# Mutating an antibody Fv against HigA

The target was the bacterial addiction module antidote protein HigA: MKMKTRTRKPTSVGEMLNEEFLIPLKLTQKVFADHLGVDVKTINRLINGRTSVTATLALKIASALGTTPEFWMNLQIATDLWELQNTKIKLPGQISA

The starting Fv, numbered sequentially along each chain: VH: EVQLVESGGGLVQPGGSLRLSCAASGYTIDDSTMNWVRQAPGKGLEWVGMILVEYDYPRYNQKFKDRFTISVDKSKNTLYLQMNSLRAEDTAVYYCARTAEERFKKYFAYWGQGTLVTVSS VL: DIQMTQSPSSLSASVGDRVTITCRASKTISNNLAWYQQKPGKAPKLLIYSTSSLQSGVPSRFSGSGSGTDFTLTISSLQPEDFATYYCQQYYASPWTFGQGTKVEIK

All structures and binding effects described here were predicted by a model, and none was measured in an experiment.

## 1. Heavy-chain Phe104 and light-chain Tyr92

The first variant had asparagine in place of heavy-chain Phe104 and methionine in place of light-chain Tyr92. The phenylalanine had rested against HigA's Thr11, Glu19 and Glu20, while the tyrosine grazed its Ile23 and Pro24.

Predicted affinity decreased, so the starting design remained the parent, the best so far. The variant could not be placed reliably on HigA, perhaps because a small amide cannot cover the same surface as a ring.

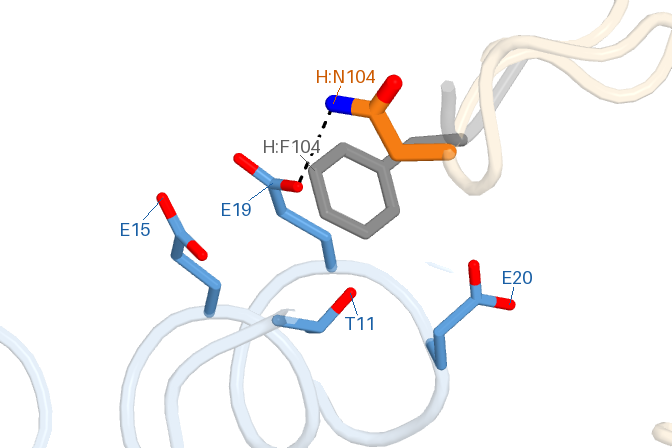
Asparagine (orange) in place of heavy-chain Phe104 (gray), with HigA's Thr11, Glu19 and Glu20 (blue). Only one of the repeated predictions is pictured each time, with dashes for its possible hydrogen bonds; the description keeps to bonds found in a majority of the models.

## 2. Heavy-chain Glu54 and Arg103

Tryptophan went in place of Glu54, which had formed a salt bridge with HigA's Arg6, and aspartate in place of Arg103. That arginine had hydrogen-bonded to the target's Thr11 and Lys9 backbone, despite lying near its like-charged Arg8.

The pair was predicted to impair binding and was dropped. No dependable structure emerged, but the lost bonds may have outweighed any relief of repulsion.

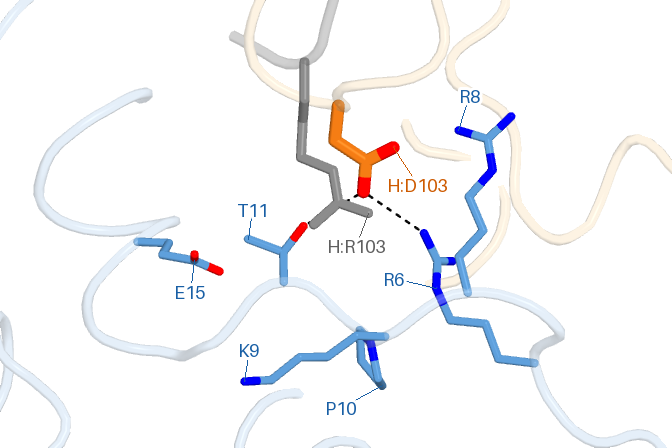
Aspartate in place of heavy-chain Arg103, near HigA's Arg8, Lys9 and Thr11.

## 3. Heavy-chain Arg103 and Phe104

Lysine in place of Arg103 and leucine in place of Phe104 altered neighbors that both contacted HigA's Thr11.

This variant came out behind in the prediction, with its position on the target uncertain. Preserving charge and hydrophobicity was apparently insufficient, suggesting that shape matters at one or both sites.

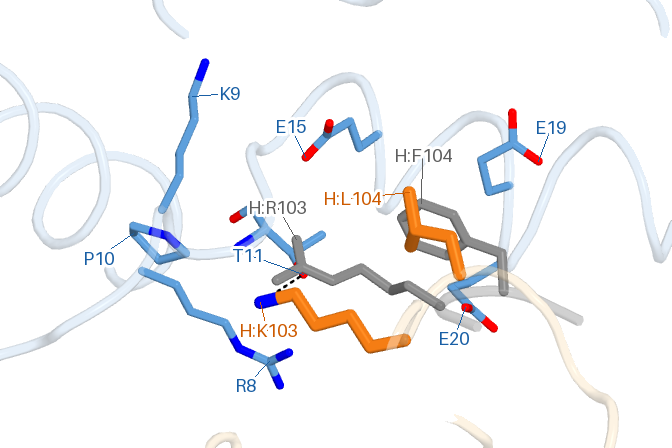
Heavy-chain Lys103 and Leu104, with HigA's Arg8, Thr11, Glu19 and Glu20.

## 4. Heavy-chain Met50 and light-chain Tyr92

Next came isoleucine in place of heavy-chain Met50, which had brushed HigA's Glu20, and lysine in place of light-chain Tyr92, at the interface's edge.

Predicted affinity was essentially unchanged, and the parent stayed. Ile50 made no lasting contact, Lys92 still grazed the target's Ile23 and Pro24, and heavy-chain Asp31 gained a backbone hydrogen bond with HigA's Arg8. Such marginal positions probably tolerate varied side chains.

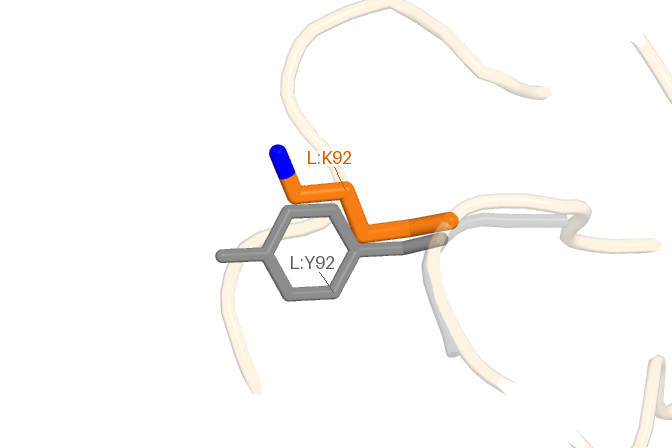
Lysine in place of light-chain Tyr92, with no target residue near enough to draw.

## 5. Heavy-chain Leu52 and Phe104

This variant carried asparagine in place of Leu52, which had leaned on HigA's Met16 and Glu20, and histidine in place of Phe104, which shared the Glu20 contact.

The mutations were predicted to diminish binding, and no convincing complex formed. Both made hydrophobic side chains more polar, plausibly weakening the packing.

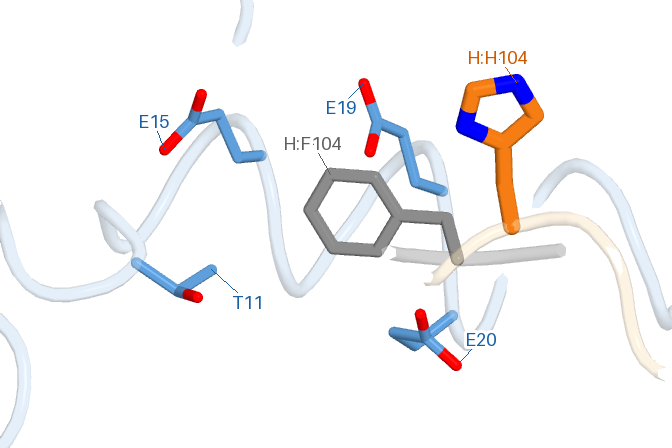
Histidine in place of heavy-chain Phe104, beside HigA's Thr11, Glu19 and Glu20.

## 6. Heavy-chain Glu54 and Phe104

Tyrosine in place of Glu54 removed the charge facing HigA's Arg6, and lysine in place of Phe104 removed the ring against its Glu19 and Glu20.

Predicted affinity fell, and the new contacts were unresolved. Although lysine might seem suited to those glutamates, this spot may need a broad nonpolar surface more than a charge.

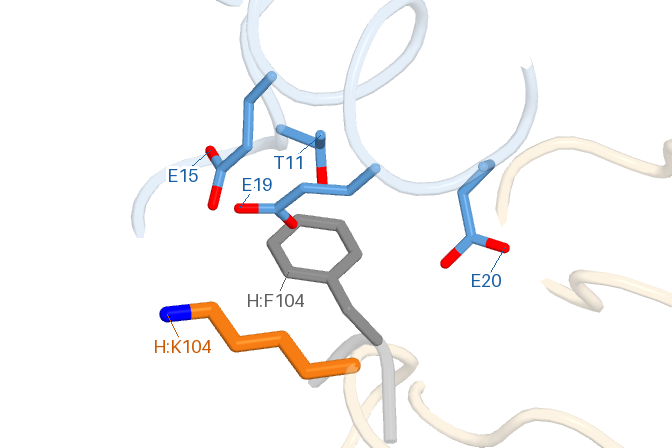
Lysine in place of heavy-chain Phe104, near HigA's Glu15, Glu19 and Glu20.

## 7. Heavy-chain Arg103 and light-chain Tyr92

Asparagine went in place of heavy-chain Arg103, the partner of HigA's Lys9 and Thr11, and phenylalanine in place of the lightly engaged light-chain Tyr92.

In the prediction, this pair came out behind, without a trustworthy binding geometry. Shortening the arginine seems a likelier cause than removing a peripheral hydroxyl.

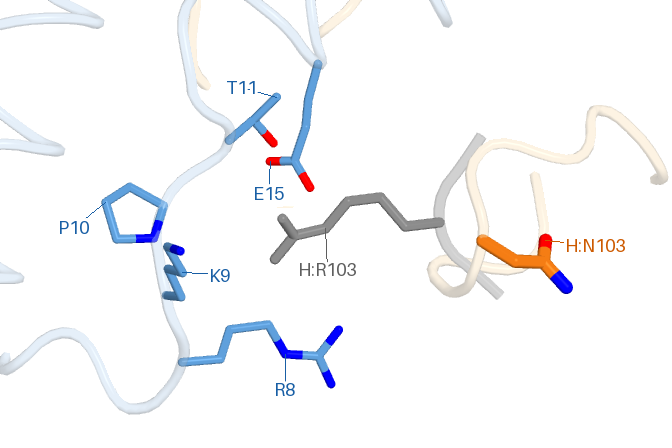
Asparagine in place of heavy-chain Arg103, with HigA's Arg8 through Thr11.

## 8. Heavy-chain Leu52 and Lys106

Alanine in place of Leu52 trimmed the side chain against HigA's Met16 and Glu20. Isoleucine in place of Lys106 removed a salt-bridge partner of that same glutamate.

Together they were predicted to impair binding. The model settled on no clear arrangement, possibly because packing and charge pairing were withdrawn together.

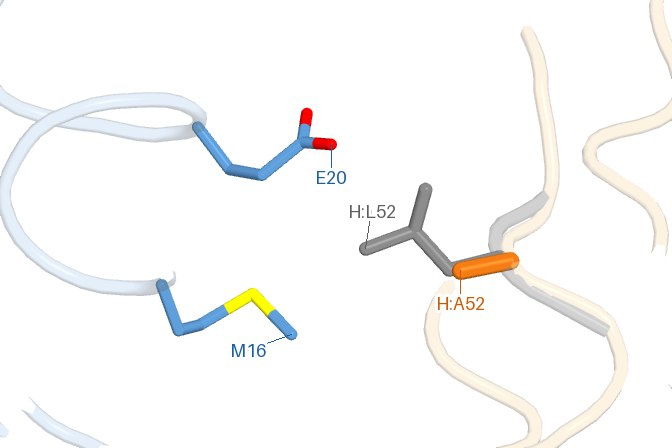
Alanine in place of heavy-chain Leu52, overlaid on the parent's pose beside HigA's Met16 and Glu20.

## 9. Heavy-chain Glu101 and light-chain Tyr92

Proline went in place of heavy-chain Glu101, which had no stable target contact, and leucine in place of light-chain Tyr92, which skimmed HigA's Ile23 and Pro24.

Predicted affinity increased, and this variant became the parent. Leu92 kept the same faint contacts, Pro101 brushed HigA's Arg8, and heavy-chain Arg103 now packed against Arg8 too. Proline may have stiffened the CDR-H3 loop in a useful shape, though leucine could also have contributed.

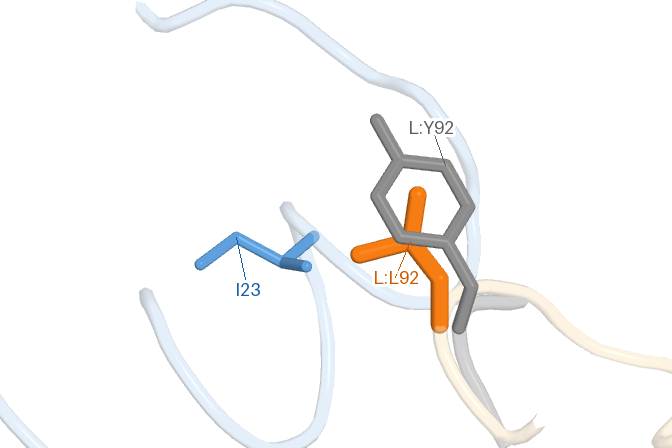
Leucine in place of light-chain Tyr92, beside HigA's Ile23.

## 10. Heavy-chain Tyr57 and light-chain Leu92

Lysine in place of heavy-chain Tyr57 accompanied methionine in place of the peripheral light-chain Leu92. The tyrosine had lain against HigA's Phe21 and Thr67.

The combination was predicted to diminish binding. Lys57 reached the target's Phe21 and Phe71 and hydrogen-bonded to its Gly66 backbone, while Met92 made the same glancing contacts as leucine. A charged side chain probably suited this aromatic patch less than a ring did.

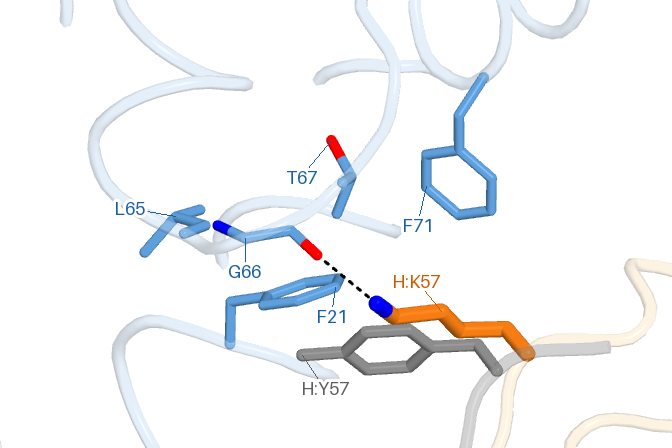
Lysine in place of heavy-chain Tyr57, among HigA's Phe21, Gly66, Thr67 and Phe71.

## 11. Heavy-chain Glu54 and Pro58

Aspartate in place of Glu54 shortened the acid paired with HigA's Arg6. Serine went in place of Pro58, which had no persistent contact.

This variant came out ahead in the prediction and became the parent. Asp54 formed salt bridges with the target's Lys4 and Arg6, while Ser58 stayed unengaged. Heavy-chain Asp31 gained a salt bridge to HigA's Arg8, and heavy-chain Tyr55 hydrogen-bonded to its Thr11. The shorter acid, a more flexible backbone, or both may have improved the fit against this basic stretch.

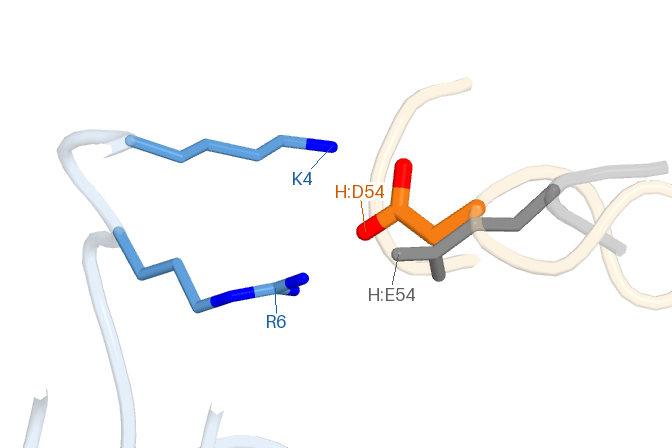
Aspartate in place of heavy-chain Glu54, with HigA's Lys4 and Arg6.

## 12. Heavy-chain Lys106 and light-chain Ala93

Arginine went in place of heavy-chain Lys106, which paired with HigA's Glu20, and proline in place of light-chain Ala93, which touched its Lys26.

Predicted binding held about level, and neither mutation was kept. Arg106 preserved the salt bridge, and Pro93 rested on the target's Pro24. Nearby gains and losses may have canceled: HigA's Glu20 traded a backbone hydrogen bond with heavy-chain Arg59 for a salt bridge, but lost contact with heavy-chain Leu52.

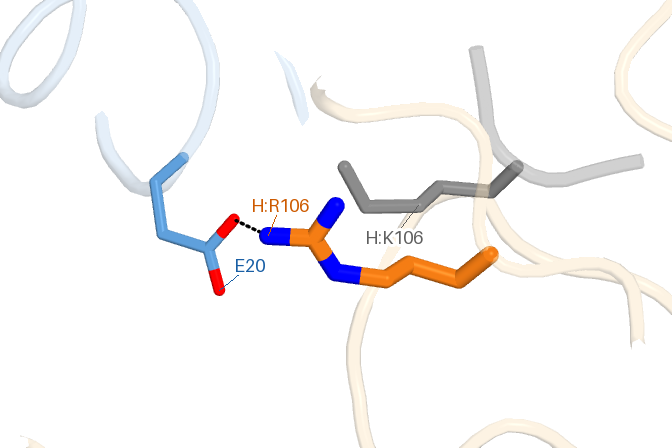
Arginine in place of heavy-chain Lys106, beside HigA's Glu20.

## 13. Heavy-chain Arg103 and Lys106

Tyrosine in place of Arg103 changed the residue lying along HigA's Arg8, Lys9 and Thr11. Glutamine in place of Lys106 neutralized a partner of its Glu20.

Predicted affinity decreased sharply. No reliable complex was found, but disrupting hydrogen bonds and a salt bridge together could explain the drop.

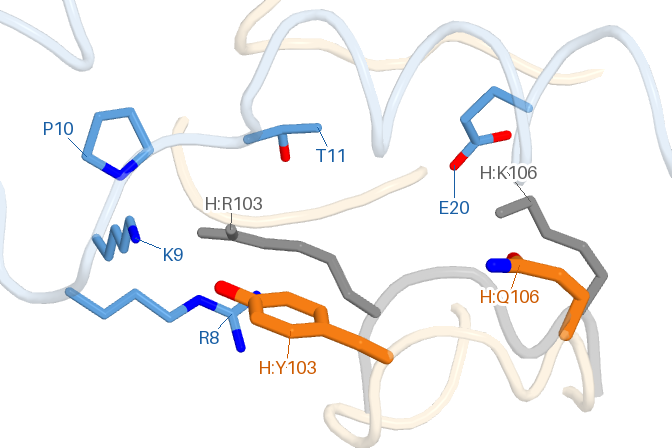
Heavy-chain Tyr103 and Gln106, overlaid on the parent's pose near HigA's Arg8, Thr11 and Glu20.

## 14. Heavy-chain Leu52 and Arg103

Histidine went in place of Leu52, against HigA's Met16 and Glu20, and asparagine in place of Arg103, along its Arg8–Thr11 loop.

The variant came out far behind in the prediction, its placement unclear. Histidine may be too polar for that methionine, and asparagine too short to span the loop.

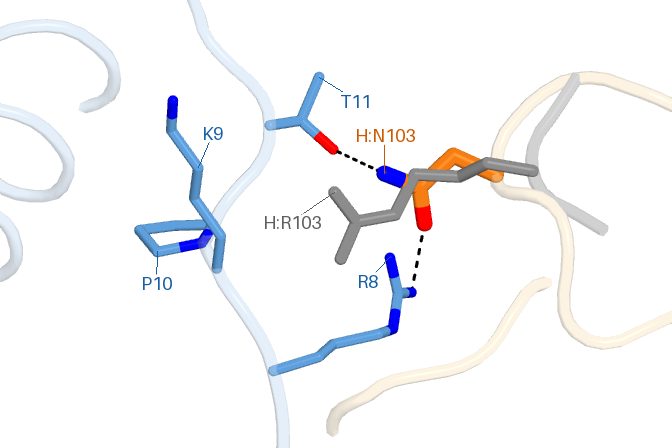
Asparagine in place of heavy-chain Arg103, alongside HigA's Arg8, Lys9, Pro10 and Thr11.

## 15. Heavy-chain Tyr57 and Arg103

Threonine in place of Tyr57 removed the ring against HigA's Phe21, Thr67 and Phe71. Aspartate in place of Arg103 reversed the charge beside its Arg8.

These mutations were predicted to impair binding severely, leaving no credible structure. Both replacements probably lacked the reach to maintain the old contacts.

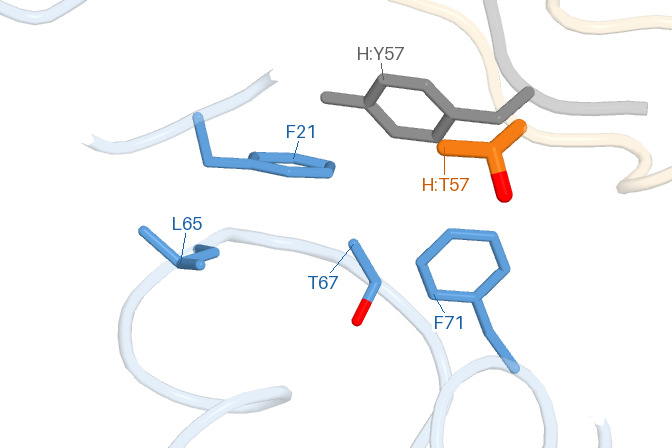
Threonine in place of heavy-chain Tyr57, near HigA's Phe21, Thr67 and Phe71.

## 16. Heavy-chain Leu52 and light-chain Trp96

Methionine went in place of heavy-chain Leu52, which touched HigA's Met16 and Glu20, and leucine in place of light-chain Trp96, which sat against its Pro24.

The pair was predicted to boost binding greatly and was kept. Met52 retained only the Met16 contact, Leu96 had no steady contact, and light-chain Ala93 left HigA's Lys26. However, the target's Glu20 gained a hydrogen bond and packing from heavy-chain Tyr57, and exchanged its backbone hydrogen bond with heavy-chain Arg59 for a salt bridge. Light-chain Lys27 also no longer lay near the like-charged Lys26. A flexible methionine, a smaller residue at light-chain 96, or both may have let the interface resettle.

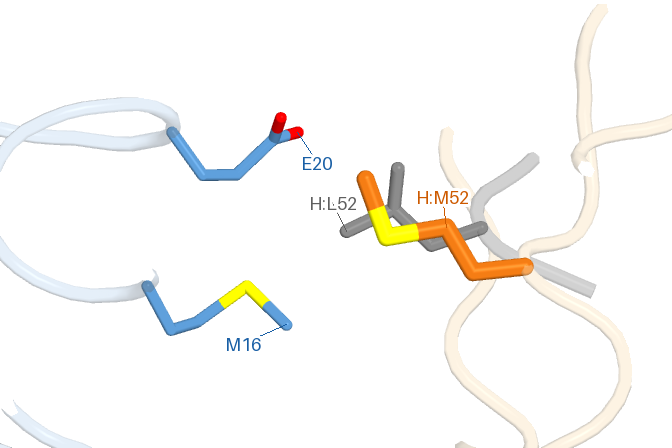
Methionine in place of heavy-chain Leu52, with HigA's Met16 and Glu20.

## What HigA wants from a binder

Variant 16 was the best design, with predicted binding far better than at the start. It carried heavy-chain Met52, Asp54, Ser58 and Pro101, plus light-chain Leu92 and Leu96.

Final sequence: VH: EVQLVESGGGLVQPGGSLRLSCAASGYTIDDSTMNWVRQAPGKGLEWVGMIMVDYDYSRYNQKFKDRFTISVDKSKNTLYLQMNSLRAEDTAVYYCARTAPERFKKYFAYWGQGTLVTVSS VL: DIQMTQSPSSLSASVGDRVTITCRASKTISNNLAWYQQKPGKAPKLLIYSTSSLQSGVPSRFSGSGSGTDFTLTISSLQPEDFATYYCQQYLASPLTFGQGTKVEIK

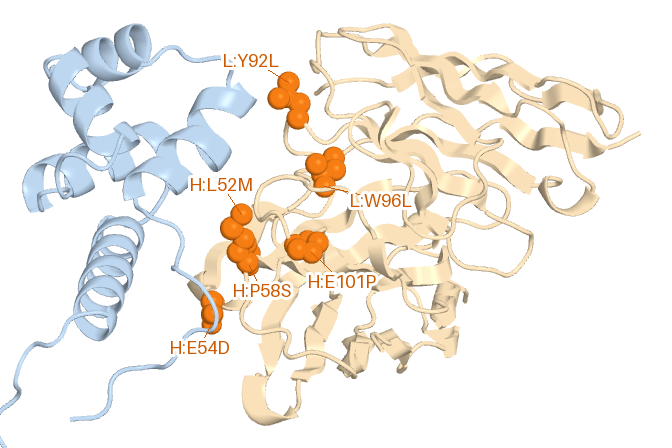
The final complex, with HigA pale blue, the Fv pale orange and the mutated side chains as orange spheres.

Mutations always came in pairs, so individual preferences are inferences. The predictions favor a hydrophobic heavy-chain core: Phe104 against HigA's Thr11 and Glu15–Glu20 helix, methionine or leucine at 52 against its Met16, Tyr55 against its Thr11 and Leu75, and Tyr57 against its Phe21 and Phe71.

Around that core, they favor heavy-chain Asp54 and Asp31 facing the target's Arg6 and Arg8, and positive charges at heavy-chain 59 and 106 facing its Glu20. They also favor keeping heavy-chain Arg103 for its hydrogen bonds, despite the like charge nearby.

The predictions argue against replacing heavy-chain Tyr57, Arg103 or Phe104, putting small or polar residues at heavy-chain 52, or neutralizing heavy-chain 54 or 106. They leave more room for change at the margins, such as heavy-chain 58 and 101 and light-chain 92 and 96.